# Designing a nanobody against FrzE

The target is the gliding motility regulatory protein FrzE of Myxococcus xanthus.

Target sequence: DISNEVREQLDRVESDLHMLRDDAFRFVRRNDDGINTLHGNLAKMADHVAEARLVPLSTVFDAFPRAVREMSRTQGKEVDLVIENADIGVDRSMLGDVRDALVHLLRNSVDHGVESPDTRQQLGKPLNGRIRIRVRVDGDMLHIEVEDDGRGIDPERLRQAAISKRLINAVQAAALSEREAIELIFRPGFSTRDQVSELSGRGVGMDVVKRKVETLGGSVGVSSRIGRGSTITLRLPQSL

Starting nanobody, numbered sequentially along the chain: QVQLVESGGGLVQPGGSLRLSCAASGFTFSYHEMNWVRQPPGKGLEWVSGISYTGSYTTYADSVEGRFTIIRDNDKKMVYLQMTSLKTEDTAVYYCAKDLQTHYYDTGSFDSEGQGTQVTVSS

Computed backbone of the complex, before any changes:
């Protein structure tokens, strides 16, 4: 009699504890689901804010055809500029840095990379030199390639210049691959001139451009084939 | 024709300040980096400072870093060199020049278009 009443009360308590446990698990799962939804919504909002800060690269590039024509005329050269994917955006805060880096690359290509028409004819190249700017996005990284079809960068000349400047010795220079030798252009103080002057290796050079791009969280690459031309690649976060 | 006209030089005491100006004409100013170079008495040309097309990049010789500031104004086609904490070794004729960068194909060359401006730092 008392034993049955006690057993029934214990059964009720056990059932109530099971229901409470189940309710607690459901509450925890709903909180986890809510937190995950909030995290997803915050990520979407962050993406929308980042996208709203982007400005099309065409705002920078639109002046480049005229700039290249003027540079070409001044140098007595014929150079065509082709721009691809200018609608891709970049953080507004980087526009000046991107503009200055690209103008630097365009001037290098026109003034020093692309050969004169007479030389191009002798080499069997089209008389008009070509500079191509291509933009693409890979993940959150913006890639801007500036390619010319000029004389290219001579890795052996760069090895010899680096030895002459005592940046490396002959053994170290011989160990450099062609790619590594070409990357010497980014070294501070580097110059291909044999004779040192106070003006050589100064001004805004590729080492300054590389340092700035790296400060923005990016990188600079180079590839070149002697006689065929060079490509400089800027990699930048699309948003800061 | 390209013209670069320097001004603002003069006689100052050590520790003094000067601001040099360079007025540019005859070319599209914003398409060129600009530089200051100097020639001390009896010596060769010495690069002082450079500034990129919109001014996003500036560089300085070690001897002047922290004391000199290069500025450009593309609307006015002007380059300036703000000099402070001047020393007797800063005595020189100062020239502005365009496009002196070292690049991956060849080195730039100095092409003086102006007469320069004399800076003399002495007691």
């Amino acid at each position: 009699d008392i034993s049955n009443e006690v057993r029934e009360q214990l059964d009720r308590v056990e059932s109530d504890l099971h229901m409470l446990r189940d309710d607690a698990f459901r509450f925890v799962r709903r909180n986890d689901d809510g937190i995950n939804t909030l995290h997803g919504n915050l990520a979407k909002m962050a993406d929308h804010v980042a996208e709203a800060r982007l400005v099309p690269l065409s705002t920078v590039f639109d002046a480049f055809p005229r700039a290249v024509r003027e540079m070409s005329r001044t140098q007595g050269k014929e150079v065509d500029l082709v721009i691809e994917n200018a609608d891709i955006g970049v953080d507004r805060s980087m526009l000046g840095d991107v503009r200055d880096a690209l103008v630097h690359l365009l001037r290098n290509s026109v003034d020093h990379g692309v050969e004169s028409p007479d030389t191009r004819q002798q080499l069997g190249k089209p008389l008009n030199g070509r500079i191509r700017i291509r933009v693409r996005v890979d993940g959150d990284m913006l890639h801007i390639e500036v390619e010319d079809d000029g004389r290219g960068i001579d890795p052996e000349r760069l090895r010899q210049a680096a030895i002459s400047k005592r940046l490396i010795n002959a053994v170290q220079a011989a160990a450099l691959s062609e790619r590594e030798a070409i990357e010497l252009i980014f070294r501070p103080g580097f110059s291909t001139r044999d004779q040192v002057s106070e003006l050589s290796g100064r001004g805004v050079g590729m080492d300054v451009v590389k340092r700035k791009v790296e400060t923005l969280g990016g990188s600079v690459g180079v590839s070149s084939r002697i006689g065929r031309g060079s490509t400089i690649t800027l990699r930048l976060p699309q948003s800061l | 024709q390209v013209q670069l006209v320097e001004s603002g030089g003069g006689l100052v005491q050590p520790g003094g300040s000067l601001r040099l100006s360079c007025a540019a004409s005859g070319f599209t100013f914003s398409y060129h980096e600009m530089n200051w170079v100097r020639q001390p008495p009896g010596k060769g040309l010495e690069w002082v400072s450079g500034i990129s097309y919109t001014g996003s990049y500036t560089t300085y010789a070690d001897s002047v870093e922290g004391r000199f500031t290069i500025i450009r104004d593309n609307d006015k086609k002007m380059v300036y060199l703000q000099m402070t904490s001047l020393k007797t070794e800063d005595t020189a004729v100062y020239y502005c020049a365009k496009d002196l960068q070292t690049h991956y194909y060849d080195t730039g060359s100095f092409d003086s278009e102006g007469q320069g401006t004399q800076v003399t730092v002495s007691s």

All structures and binding effects described here are computed, not measured.

1. What happens with serine in place of Gln101 and aspartate in place of Ser109, both in the binder's CDR3 loop? The pair is predicted to boost binding and becomes the baseline. Gln101 lay against target His104 and hydrogen-bonded to Asn108; the smaller serine rests on target Val204, while binder Tyr53 gains a hydrogen bond to His104. Asp109 only grazes target Arg193.

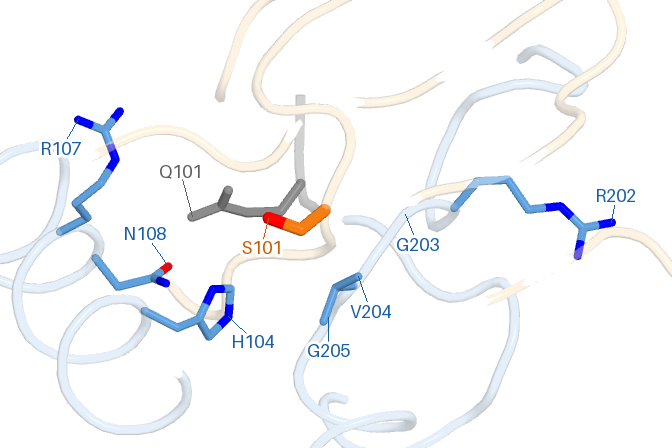
Serine (orange) in place of Gln101 (gray), with target residues in blue, including His104, Asn108 and Val204. The close-ups each come from a single predicted structure, whose polar contacts are dashed; the discussion ignores those that don't recur across predictions.

2. How does the binder fare with alanine in place of Gly50, isoleucine in place of Thr102 and serine in place of Asp109? It is slightly less likely to bind, by the model, so the baseline stays. Ala50 meets target Gly203, and position 109 changes little. Isoleucine fits against the target's loops but cannot make threonine's hydrogen bonds to the backbone of Phe190 and Gly201. Binder Asp106 also loses its salt bridge to target Arg157, and either loss may contribute.

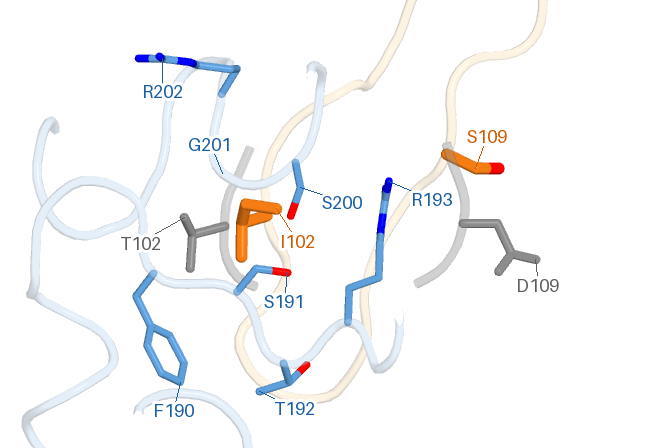
Isoleucine in place of Thr102 and serine in place of Asp109, with target Phe190, Arg193 and Gly201.

3. What about tryptophan in place of Tyr57, in CDR2, with serine in place of Asp109? Predicted binding gets a slight boost, and both substitutions carry forward. The larger ring keeps tyrosine's contacts, including target Val204, Val208 and Val209, adds Ala101, and hydrogen-bonds to the side chain of Asp97 instead of its backbone. Ser109 makes no lasting contact.

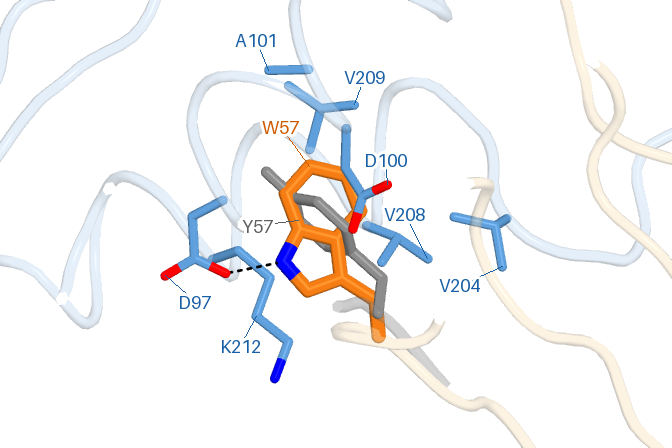
Tryptophan in place of Tyr57, with target Asp97, Ala101, Val208 and Val209.

4. Does aspartate in place of Ser30, with tyrosine in place of Trp57, make a difference? The model finds binding about as likely as before, and the baseline stands. Position 30 stays clear of the target either way. Tyrosine covers nearly the same surface as tryptophan, which suggests that either ring suits this site.

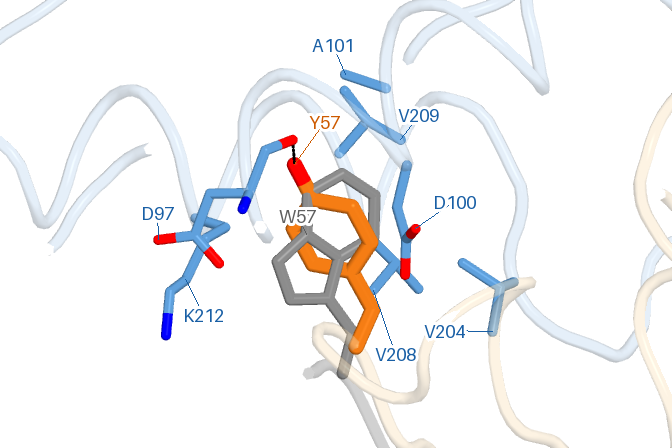
Tyrosine in place of Trp57, with target Asp97, Val204 and Lys212.

5. What follows from tyrosine in place of both Ser52 and Asp99? They are predicted to diminish binding and are dropped. Tyr52 reaches target Val208 but loses serine's hydrogen bond to Asp100. Tyr99 contacts target Arg193, giving up the salt bridge to Arg107, and the binder shifts position. Large neutral rings seem poor replacements for small partners of charged residues, though the two effects cannot be separated.

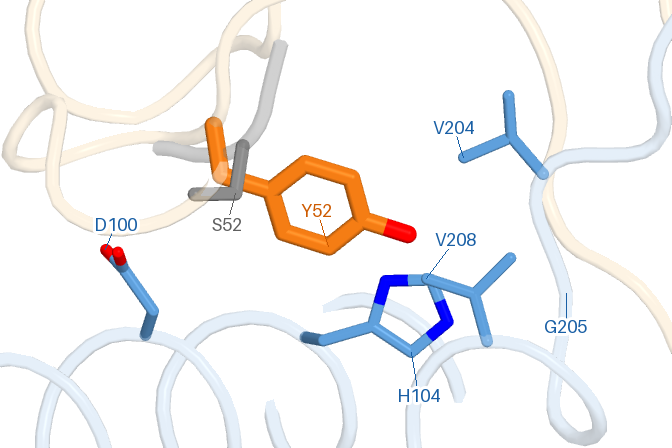
Tyrosine in place of Ser52, with target Asp100, Val204 and Val208.

6. And asparagine in place of Thr54, with tryptophan in place of Asp99? By the model, this design is less likely to bind, so neither is kept. Asn54 preserves threonine's hydrogen bonds to target Asp100. Trp99 lies against target Gly201 and Gly203, with no salt bridge to Arg107, and the binder moves again. Losing that charge pair is a plausible cause shared with the previous trial.

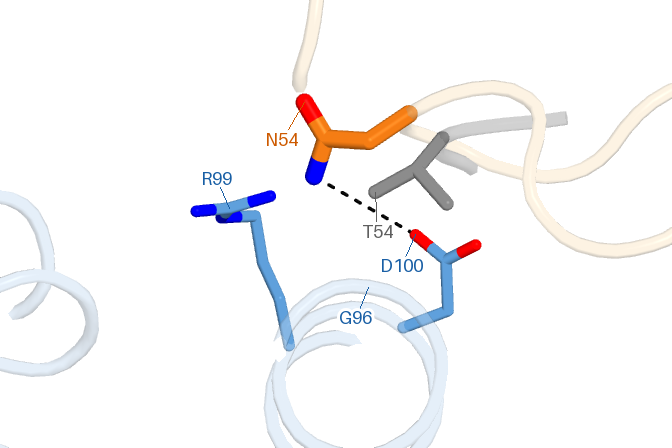
Asparagine in place of Thr54, with target Gly96, Arg99 and Asp100.

7. What comes of tryptophan in place of Tyr31, in CDR1, with tyrosine in place of Trp57? A slight boost to binding is predicted, making this the baseline. Tyr31 touched target Ala67, Glu70 and Met71; tryptophan leaves Glu70 and adds Phe64 and Val103, a hydrophobic surface that plausibly suits its broader ring. Tyr57 again bonds to the backbone of target Asp97, and binder Gly55 and Ser56 regain hydrogen bonds.

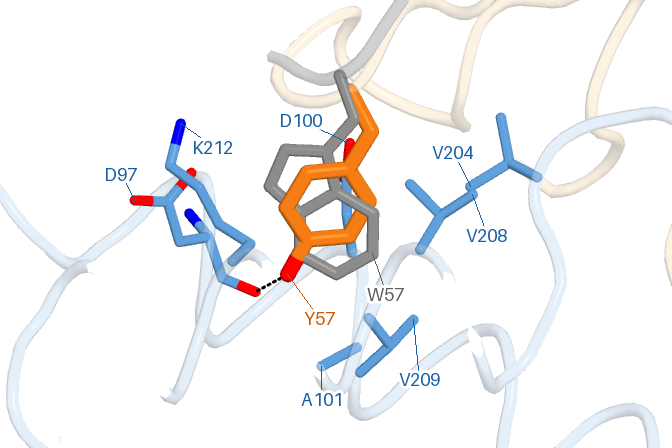
Tyrosine in place of Trp57, with target Asp97, Asp100 and Val209.

8. How do histidine in place of Tyr53 and asparagine in place of Thr102 fare? Together they are predicted to diminish binding, and the baseline holds. Asn102 adds hydrogen bonds to target Ser191 and Thr192. His53 bonds to target Asp100 but loses tyrosine's contacts with His104 and Arg107, while binder Trp31 slips off target Phe64 and Met71. The lost packing may outweigh the new polar contacts.

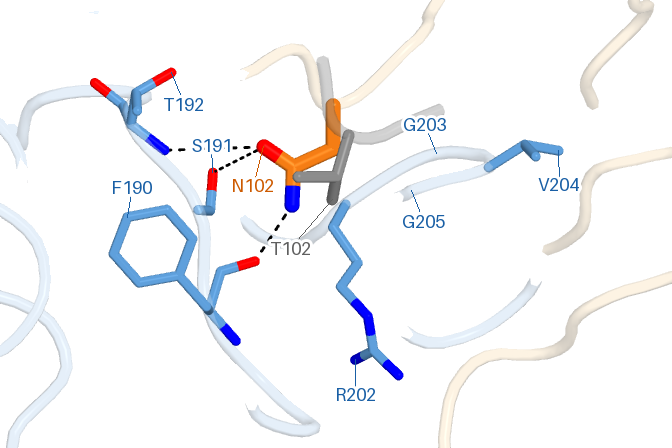
Asparagine in place of Thr102, with target Phe190, Ser191 and Thr192.

9. What is the effect of tyrosine in place of Trp31 and valine in place of Thr59? Binding becomes less likely in the model, so both are set aside. Valine touches target Val208 just as threonine did. Tyr31 gives up target Phe64 and Val103, making the smaller ring the likelier cause.

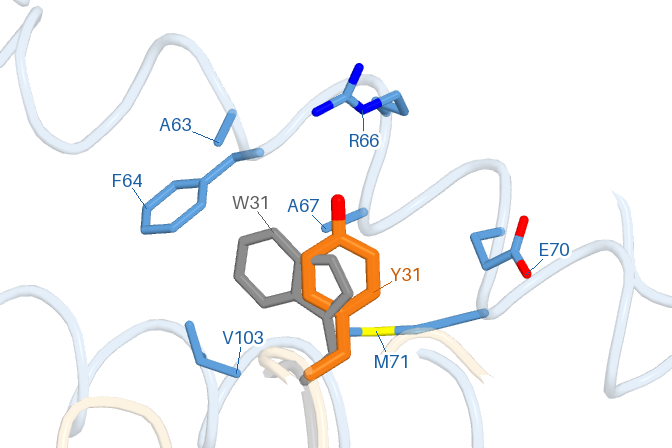
Tyrosine in place of Trp31, with target Phe64, Ala67, Met71 and Val103.

10. What if valine in place of Thr59 comes with arginine in place of Phe27, in CDR1? This pair is predicted to boost binding slightly and joins the baseline. Valine swaps a hydroxyl for a methyl and now touches target Gly203 as well as Val208, a reasonable nonpolar match. Phe27 had no lasting contact, and Arg27 sits near the like charge of target Arg73, so its contacts explain no benefit.

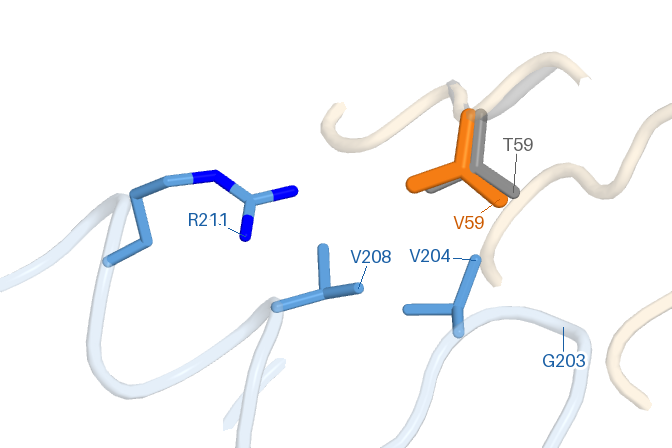
Valine in place of Thr59, with target Gly203 and Val208.

11. Where do phenylalanine in place of Arg27 and histidine in place of Tyr53 lead? The design is less likely to bind, by the model, and is not kept. Phe27 removes the charge beside target Arg73, but His53 again loses target His104 and Arg107. Tyrosine seems to span that helix better, although the reversal at 27 may share responsibility.

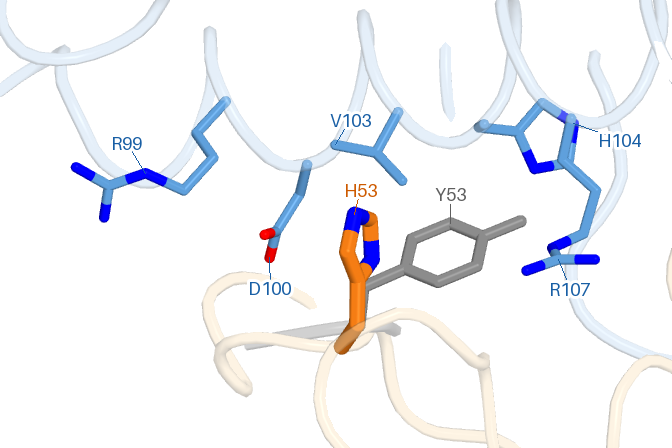
Histidine in place of Tyr53, with target Val103, His104 and Arg107.

12. What do tryptophan in place of Tyr57 and glutamate in place of Thr102 bring? Predicted binding is about level, and the baseline remains. Trp57 covers much the same patch as tyrosine. Glu102 trades a hydrogen bond to the backbone of target Phe190 for one to that of Ser191, and approaches the like charge of target Asp207 with no evident net cost.

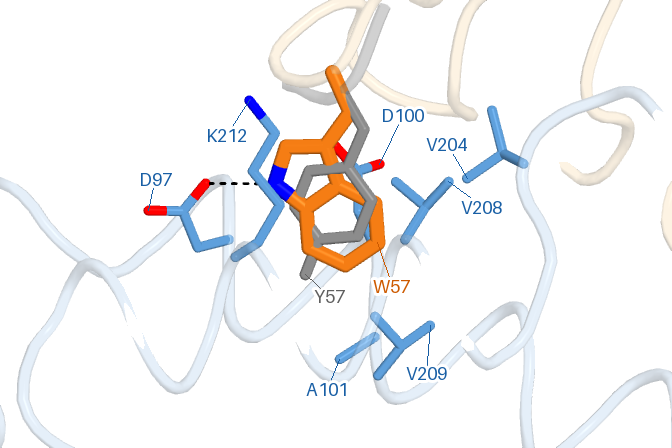
Tryptophan in place of Tyr57, with target Asp97, Val204 and Val209.

13. What does asparagine in place of Thr102 do alone? It leaves predicted binding essentially unchanged and is not adopted. Asparagine loses threonine's contacts with target Phe190 and merely brushes His104. Those contacts therefore look dispensable here, which points toward His53 as the likelier liability in trial 8.

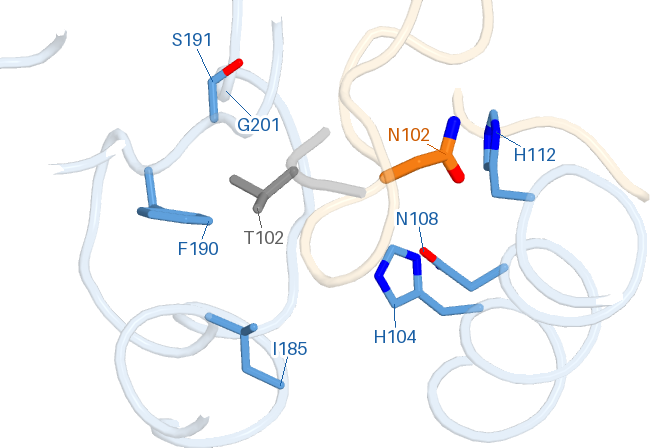
Asparagine in place of Thr102, with target His104 and Phe190.

14. How about phenylalanine in place of Arg27 with threonine in place of Leu100? The model predicts diminished binding, so the baseline is retained. Phe27 stays off the target. Leu100 only skimmed the target loop around Leu199, whereas Thr100 bonds through its backbone to target Arg107. The binder shifts, and its framework residues Val37 and Trp47 lose contacts with target Leu199, Arg202 and Gly203. Leucine may help position the binder, but it is not tested alone.

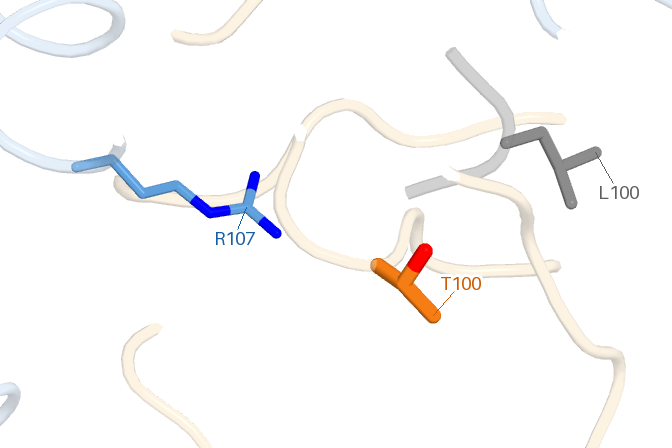
Threonine in place of Leu100, with target Arg107 and the old binder overlaid on the new pose.

15. What results from histidine in place of Tyr53, glutamate in place of Ser109 and histidine in place of Ser112? The design is about as likely to bind, by the model, and the baseline is unchanged. Binder positions 109 and 112 make no lasting contact before or after. His53 leaves target Asp100 and Arg107 but this time stays against His104, which may be why it is tolerated.

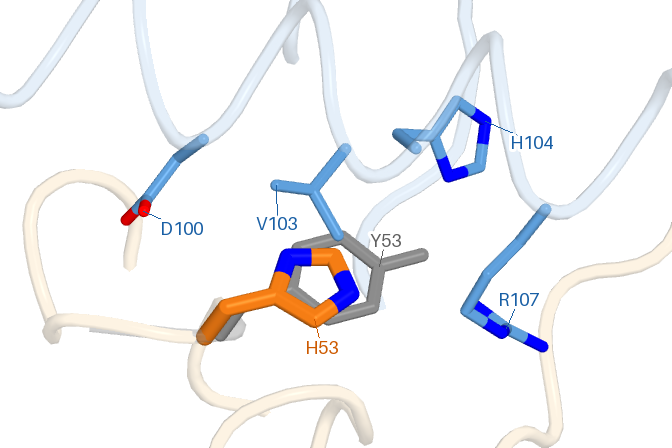
Histidine in place of Tyr53, with target Asp100, Val103 and His104.

The best design is the baseline from trial 10. It has arginine in place of Phe27, tryptophan in place of Tyr31, valine in place of Thr59 and serine in place of Gln101. By the model, it is far more likely to bind than the starting nanobody, with moderate confidence in the predicted interface.

Final sequence: QVQLVESGGGLVQPGGSLRLSCAASGRTFSWHEMNWVRQPPGKGLEWVSGISYTGSYTVYADSVEGRFTIIRDNDKKMVYLQMTSLKTEDTAVYYCAKDLSTHYYDTGSFDSEGQGTQVTVSS

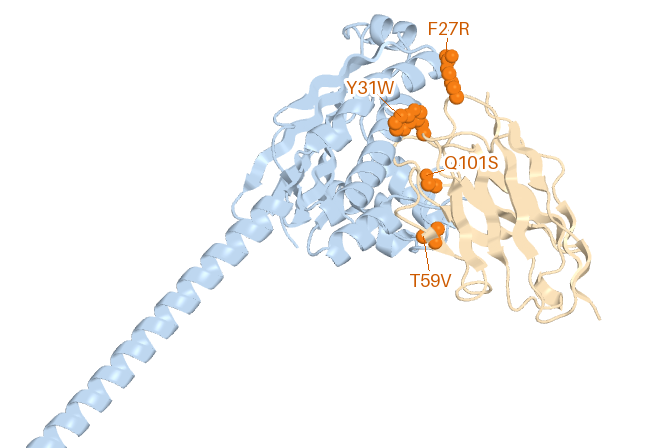
The final complex, with the target pale blue, the binder pale orange and side chains that differ from the start as orange spheres.

What does this target want from a binder? Along its helices, the predictions favor aromatic side chains: tryptophan at binder position 31 against target Ala67, Met71 and Val103, tyrosine at 53 against target His104, and tyrosine or tryptophan at 57 beside target Val208 and Val209. They also favor small polar residues at 52 and 54 around target Asp100, and aspartate at 99. Ser101, Val59 and Arg27 belong to favored combinations, though none is tested alone.

Other contacts come from positions never varied. Binder Tyr104 and Tyr105 lie against target Asn108 and Ile153, binder Asp106 pairs with target Arg157, and binder Val37, Leu45 and Phe110 gather around target Leu199.

The predictions tolerate several polar residues at 102 and 109. Judging from combined substitutions, they disfavor bulky rings at 52 and 99, threonine at 100, and histidine at 53 when it loses its packing against target His104.